# Mutating a minibinder against a Rad52/Rad22 family protein

The target is a bacterial Rad52/Rad22 family DNA repair protein, or possibly one domain of it.

Target sequence: MSEKIKKEPSEGSSKLVFRKLMPNEIECRIGQIKENGLTLLLYKDARVDMNILDETVGPLNWKREHGRDNRNCIVSIWDRDKKEWVSKEDTGTESNTEAEKGLASDSFKRACVNWGIGRELYSAPFIWVKNGDAAIAPIGGKYKCFDKFKVVKLTYKKNGDIDGLAIKNTKTNQVVFTQMPKEKEEK

Starting binder sequence: SELSEEAVQEMYREAAKLQYEPDLKLAQEKLRNIFERMMERYPDPEIQKKLKRIYEQEMQFIKDLEQ

Structure prediction before any mutation:
């Protein structure tokens, strides 16, 4: 009986689904700044990934391992049906500001994307905020903006991509970007 | 039907023109105008029900931003 147990993909294991990000789990960061406006990029903190792992599989049922001086990260999740660790890995890239700390976080977050955590961020639209909606000023021959931005509304398509999106300037509390939903929101 | 699907996609395309409209009162007014034109263009009651559901969803999205 026990000697004939085969390891086959389990329907239960294949149903592992991580929830989508909520607006307060997404950071808006300023990208390029030009005289007529600026771009926003959507990010998440690695702690968001850890929270989603904890709540989905339990804190004892996942682990992370770094190699190559934090350039590589393996995220492993316990498969209860197969009684084994399933591993997914990725590599990070150095950031311009804090290469070593950024590399550890980036490699981990990329490995989490391979598990399906935060994949929706890759579907973010091009986000342009006009000067006037963002306070852009020339300082020392460069354009700068010290405003902060937050995601205030977020909906998802059936395929998990970002659909409706709205962003406010927290300094003015005004909406500075909207993308209207293009699909019926799931109930 | 193909006409029903065409109407639904056109409604979404027209609403997407509000993508960069930060004046929320103006956005609501524009969305209402879009909905009225779409209702005139598609007199079939079954299509109109679908258009109304889209309108209500899109309007609620904008109204939620008025906080």
């Amino acid at each position: 009986m026990s000697e004939k147990i085969k390891k086959e993909p389990s329907e239960g294991s294949s149903k592992l689904v991580f929830r989508k990000l909520m607006p307060n789990e997404i950071e808006c960061r300023i990208g390029q700044i030009k005289e007529n406006g600026l771009t926003l990029l959507l990010y998440k903190d690695a702690r968001v990934d850890m929270n989603i792992l904890d709540e989905t599989v339990g804190p004892l049922n996942w682990k992370r391992e770094h190699g190559r001086d934090n350039r590589n990260c393996i995220v492993s999740i316990w498969d209860r049906d197969k009684k084994e660790w399933v591993s997914k890995e990725d590599t990070g890239t150095e950031s311009n500001t804090e290469a070593e700390k950024g590399l550890a976080s980036d490699s981990f977050k990329r490995a989490c994307v391979n598990w399906g955590i935060g994949r929706e961020l890759y579907s973010a639209p091009f986000i342009w905020v006009k000067n006037g909606d963002a306070a852009i000023a020339p300082i020392g021959g460069k354009y700068k903006c010290f405003d902060k931005f937050k995601v205030v509304k977020l909906t998802y398509k059936k395929n998990g991509d970002i659909d409706g999106l709205a962003i406010k300037n927290t300094k003015t509390n005004q909406v500075v970007f909207t993308q209207m939903p293009k699909e019926k929101e799931e109930k | 039907s193909e006409l029903s699907e065409e109407a639904v996609q056109e409604m979404y395309r027209e609403a997407a023109k509000l993508q960069y409209e930060p004046d929320l009162k103006l956005a609501q007014e524009k969305l209402r105008n879009i909905f009225e034109r779409m209702m005139e263009r598609y007199p079939d009651p079954e299509i109109q029900k679908k258009l109304k559901r889209i309108y209500e969803q899109e309007m609620q999205f904008i109204k939620d931003l008025e906080q």

Every structure and outcome here is a model's prediction rather than an experimental measurement.

## Round 1: Arg53Gln/Asp64Pro

For the Arg53Gln/Asp64Pro variant, predicted affinity declines sharply, and the starting design remains the template. The variant cannot be placed reliably on the target. In the binder's third helix, Arg53 makes no lasting contact, but Asp64 forms a salt bridge with target Lys153. Proline removes that charge and probably distorts the helix.

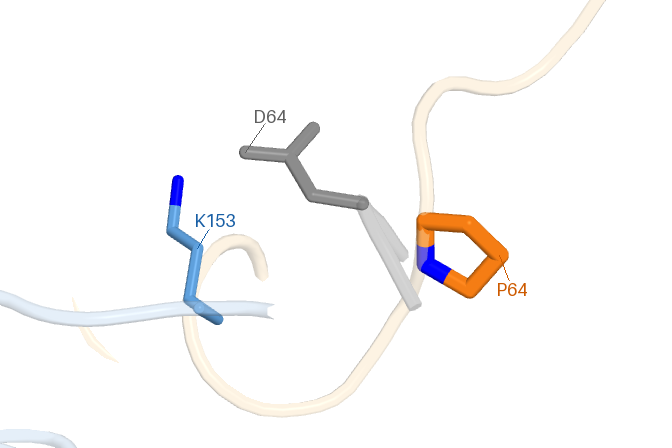
Asp64Pro, overlaid on the earlier pose beside target Lys153, with the old side chain gray, the new one orange and the target blue. Throughout, dashed lines are the polar contacts of just the one model drawn; the text follows the consensus of the predictions, so the two can differ.

## Round 2: Tyr12Arg/Leu18Ser/Leu65Phe

Applied to the template, Tyr12Arg/Leu18Ser/Leu65Phe is predicted to disfavor binding and is dropped. No dependable pose emerges. Tyr12, in the first helix, normally lies along target Pro181, Lys182 and Glu183, where arginine may face repulsion from the lysine. Leu18 is peripheral, while Leu65 fits against target Lys153, Ala166 and Val175, possibly too closely for a ring.

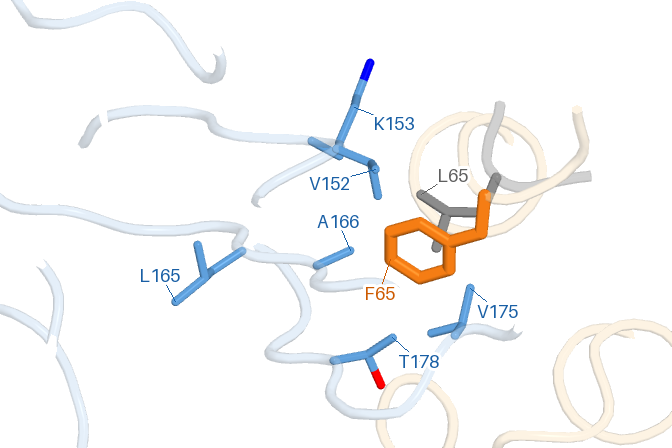
Leu65Phe, overlaid on the earlier pose near target Lys153, Ala166 and Val175.

## Round 3: Gln19Ser/Ala27Leu/Gln57Tyr

The modelled grip of the Gln19Ser/Ala27Leu/Gln57Tyr variant tightens, making it the new template. Tyr57, in the third helix, keeps glutamine's contact with target Lys184 and its hydrogen bond to the target Glu185 backbone, and also reaches target Pro181. Aromatic rings suit proline, which may help, though the mutations are not separated. Ser19 gives up glutamine's hydrogen bond to target Gln179 and, like Leu27, only grazes target Thr178.

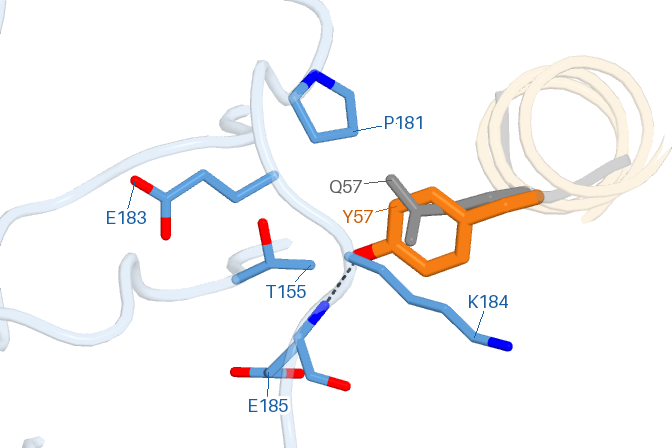
Gln57Tyr near target Pro181, Lys184 and Glu185.

## Round 4: Pro22Asp/Phe61Ile

Next comes Pro22Asp/Phe61Ile. Predicted affinity is much worse, so the template stands. The variant's placement is uncertain. Phe61, in the third helix, normally spans target Lys153, Thr155, Gly164, Leu165, Met180 and Pro181, a patch that the smaller isoleucine probably cannot cover. The loop mutation may also put a negative charge near target Asp133.

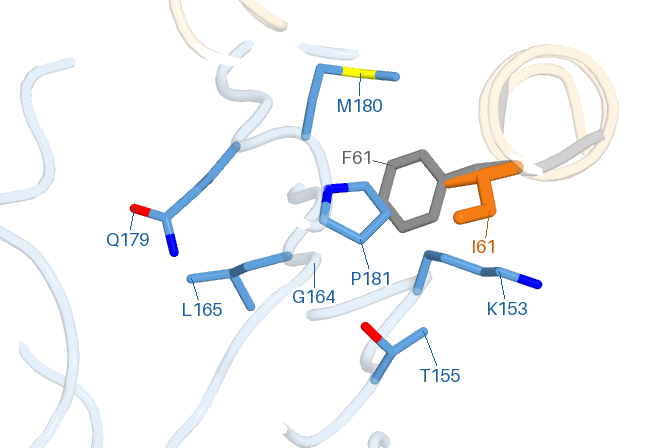
Phe61Ile, overlaid on the earlier pose near target Gly164, Leu165, Met180 and Pro181.

## Round 5: Tyr12Phe/Pro22Lys

For the Tyr12Phe/Pro22Lys variant, predicted affinity improves, and it becomes the template. Where Pro22 only brushes the target, Lys22 forms a salt bridge with target Asp133 and rests against target Val175 and Val176. Phe12 stays beside target Lys182 and Glu183, trading a hydrogen bond to the target Lys184 backbone for packing against that residue. Either mutation could explain the gain.

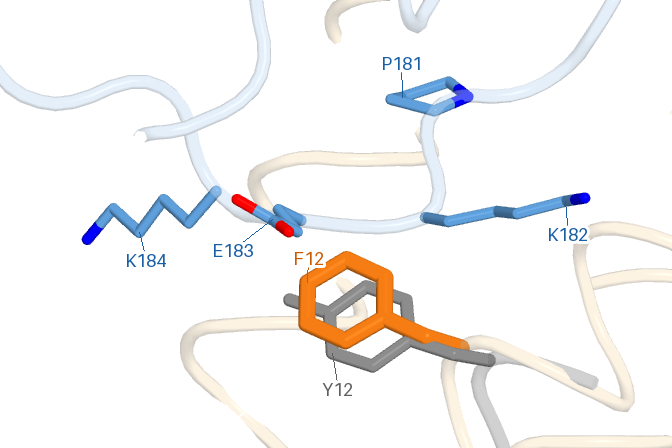
Tyr12Phe beside target Lys182, Glu183 and Lys184.

## Round 6: Glu21Tyr/Glu58Phe

Glu21Tyr/Glu58Phe is expected to disfavor binding and is set aside. Phe58 touches target Met180 and Pro181, just as glutamate does. In the binder's loop, Tyr21 loses a backbone hydrogen bond to target Thr178, and neighboring Ser19 and Tyr20 also shed hydrogen bonds. The added bulk may unsettle this loop.

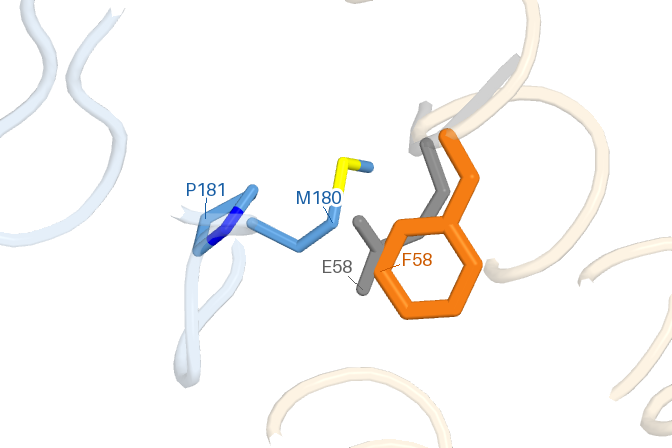
Glu58Phe beside target Met180 and Pro181.

## Round 7: Ala15Tyr/Ala16Leu

The modelled grip of the Ala15Tyr/Ala16Leu variant loosens greatly, leaving the template unchanged. No trustworthy pose is found. In the first helix, Ala15 skims target Met180 and Ala16 sits against target Lys182, so larger side chains probably lack room.

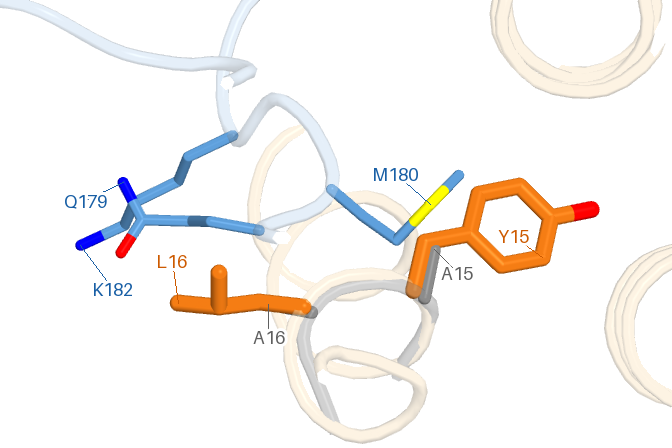
Ala15Tyr and Ala16Leu near target Gln179, Met180 and Lys182.

## Round 8: Leu18Met/Leu65Lys/Gln67His

This round tests Leu18Met/Leu65Lys/Gln67His. Predicted affinity is far worse, and the variant is discarded. Its position on the target is unresolved. Leu18 and Gln67 are marginal contacts in the template, so suspicion falls on Lys65, which replaces a hydrophobic contact at target Ala166 with a positive charge near target Lys153.

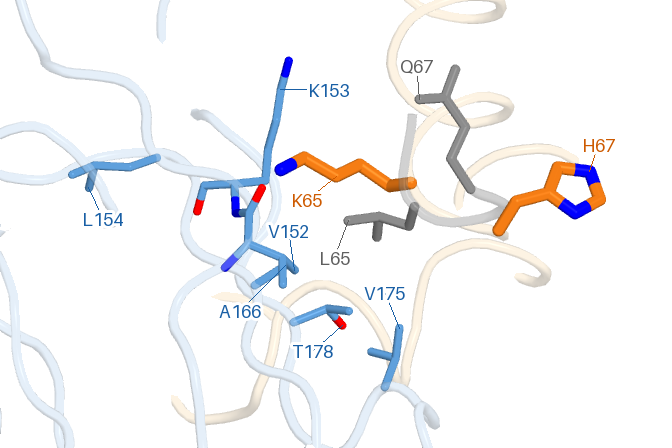
Leu65Lys and Gln67His, overlaid on the earlier pose near target Lys153, Ala166 and Val175.

## Round 9: Phe12Tyr/Tyr20Asn/Glu58Gln

For the Phe12Tyr/Tyr20Asn/Glu58Gln variant, predicted affinity declines, so the template stays. Tyr12 hydrogen-bonds to the target Lys182 backbone but no longer lies against target Glu183 and Lys184. Asn20 keeps backbone pairing with target Thr178 but loses the ring contact with target Phe177. Gln58 adds a hydrogen bond to the target Pro181 backbone. The lost packing seems to outweigh the new bonds.

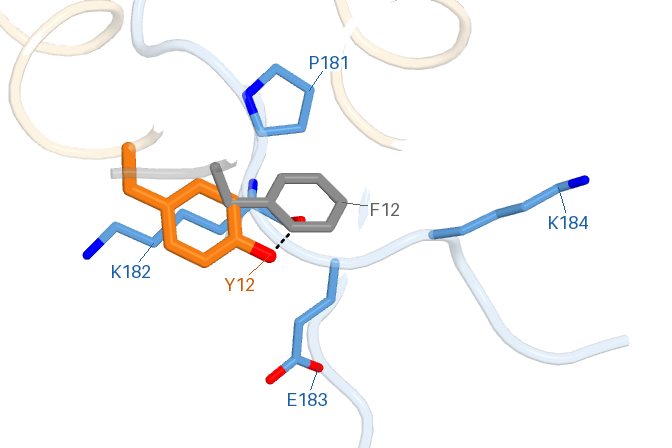
Phe12Tyr near target Lys182, Glu183 and Lys184.

## Round 10: Asp23Asn/Glu58Gln

Applied to the template, Asp23Asn/Glu58Gln is predicted to favor binding, and both mutations are carried forward. The contacts do not explain why. Position 23 has no persistent contact before or after, and Gln58 merely brushes target Met180, whereas glutamate also meets target Pro181. Both mutations remove negative charge, which may matter, although Gln58 also appears in the unfavorable round 9.

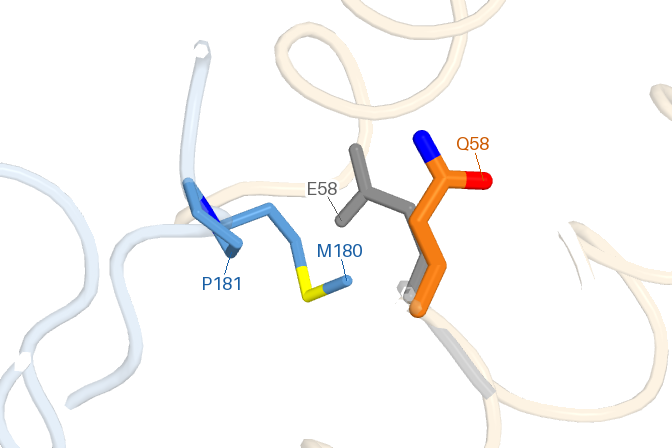
Glu58Gln near target Met180 and Pro181.

## Round 11: Ser19Gln/Tyr55Phe/Tyr57Asn

The modelled grip of the Ser19Gln/Tyr55Phe/Tyr57Asn variant loosens, and the template is kept. Asn57 hydrogen-bonds to the target Glu183 backbone but abandons tyrosine's contacts with target Pro181, Lys184 and Glu185. Gln19 exchanges serine's hydrogen bond to the target Met180 backbone for contacts with target Phe177 and Thr178. Position 55 stays off the interface. The pose shifts, perhaps because Tyr57 no longer anchors it.

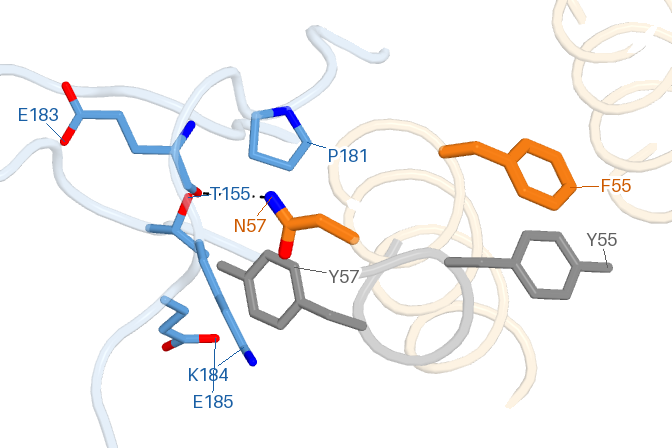
Tyr57Asn and Tyr55Phe, with target Pro181, Glu183, Lys184 and Glu185.

## Round 12: Leu27Lys/Asp64Glu

The next pair is Leu27Lys/Asp64Glu. Predicted affinity worsens, and neither mutation is kept. Glu64 preserves the salt bridge with target Lys153, and Lys27, in the second helix, gains a hydrogen bond to target Thr178. However, Phe12 leaves target Glu183 and Lys184, and Ala16 leaves target Lys182. Local gains may be costing the first helix its fit.

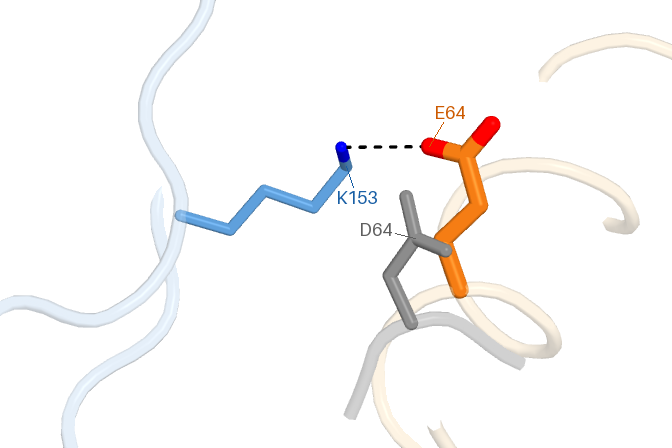
Asp64Glu beside target Lys153.

## Round 13: Phe12Trp/Ala16Pro

For the Phe12Trp/Ala16Pro variant, predicted affinity declines steeply, so the template stands. Trp12 adds target Pro181 to phenylalanine's contacts, and Pro16 still meets target Lys182, so these contacts do not explain the drop. Proline may strain the first helix. Elsewhere, Tyr20 and Leu65 lose backbone hydrogen bonds, and Lys22 approaches the like-charged target Lys130.

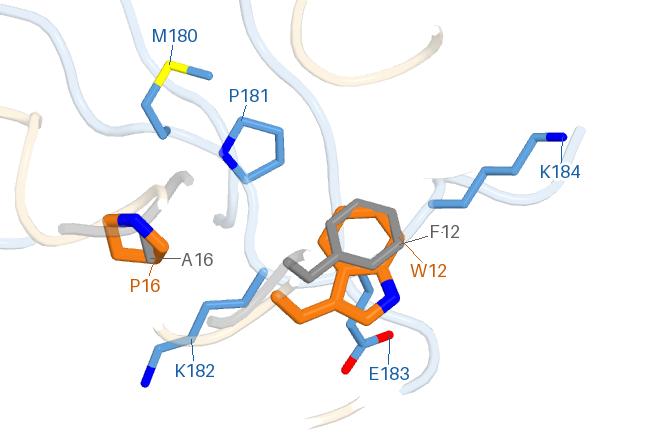
Phe12Trp and Ala16Pro near target Pro181, Lys182, Glu183 and Lys184.

## Round 14: Phe12Tyr/Tyr20Asn/Tyr55Phe

Phe12Tyr/Tyr20Asn/Tyr55Phe is expected to disfavor binding strongly and is dropped. Tyr12 retains only target Lys182. Asn20 touches target Phe177 but loses its hydrogen bonding to target Thr178, while Phe55 remains away from the target. As in round 9, the mutations at 12 and 20 appear to weaken separate anchors together.

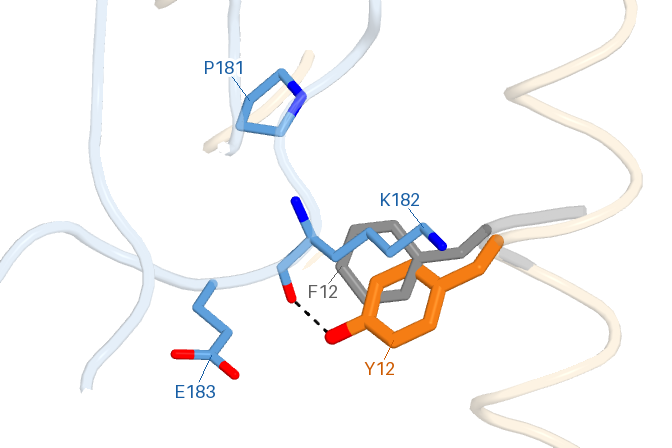
Phe12Tyr near target Pro181, Lys182 and Glu183, with the old binder overlaid on the new pose.

## Round 15: Phe12Tyr/Leu27Lys

The modelled grip of the Phe12Tyr/Leu27Lys variant loosens, and the template is retained. Tyr12 again withdraws from target Glu183 and Lys184, hydrogen-bonding to the target Lys182 backbone instead. Lys27 bonds to target Thr178, as in round 12, and Ala16 again loses target Lys182. Extra hydrogen bonds seem a poor trade for this packing.

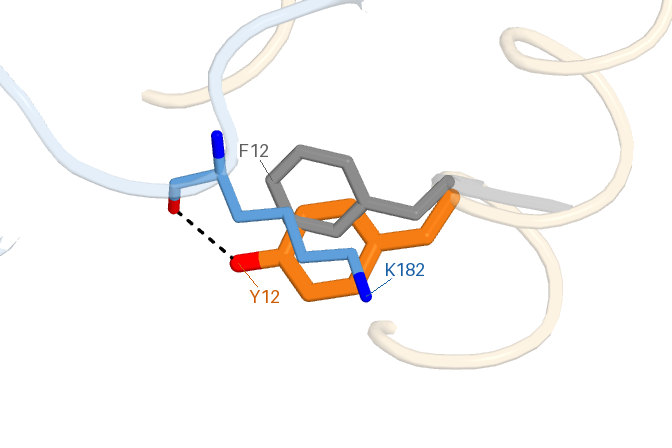
Phe12Tyr beside target Lys182, with the old binder overlaid on the new pose.

## Round 16: Ser19Gln/Asp64Gly

This variant carries Ser19Gln/Asp64Gly. Predicted affinity worsens, so it is not adopted. Gly64 forfeits the salt bridge with target Lys153 and may make the helix floppier. Gln19 releases target Met180 and takes over Tyr20's backbone pairing with target Thr178, suggesting that the loop slips along the target strand.

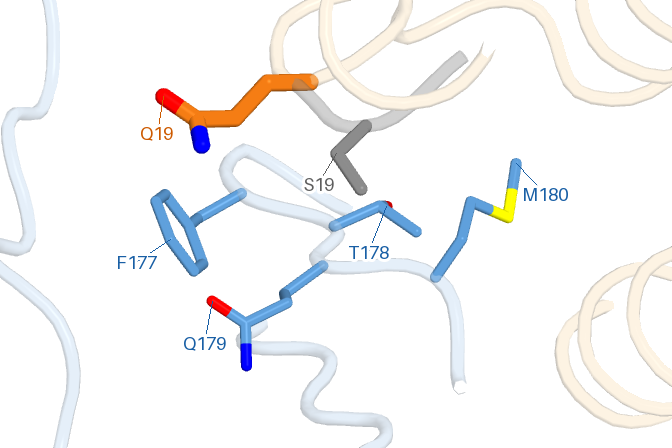
Ser19Gln near target Phe177, Thr178, Gln179 and Met180.

## What this target wants from a binder

The best design comes from round 10 and carries Tyr12Phe/Gln19Ser/Pro22Lys/Asp23Asn/Ala27Leu/Gln57Tyr/Glu58Gln. Its interface is modelled with confidence, and its predicted binding is far better than the starting design's.

Final binder sequence: SELSEEAVQEMFREAAKLSYEKNLKLLQEKLRNIFERMMERYPDPEIQKKLKRIYEYQMQFIKDLEQ

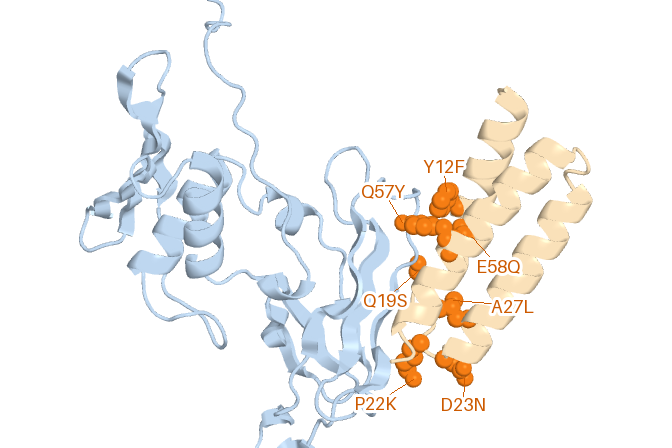
The final complex, with the target pale blue, the binder pale orange and the side chains that differ from the start as orange spheres.

Because every round combines mutations, preferences at single positions are inferences. The predictions favor aromatic rings along the target's Pro181 to Glu185 loop, namely binder Phe12 and Tyr57, with small alanines at 15 and 16.

In the third helix, they favor Phe61 across the patch around target Gly164 and Leu165, with aliphatic Ile62 at target Met180 and Leu65 at target Ala166. Asp64 supplies a negative charge for target Lys153.

In the binder's loop, they favor a small Ser19 bonding to the target Met180 backbone, an aromatic Tyr20 against target Phe177, and a positive Lys22 facing target Asp133. The backbones of Tyr20 and Glu21 hold target Thr178.

The predictions argue against proline in the contacting helices, added bulk at 15 and 16, lysine at 27 or 65, and smaller replacements for the anchoring rings. A new hydrogen bond is generally not favored when it costs existing packing.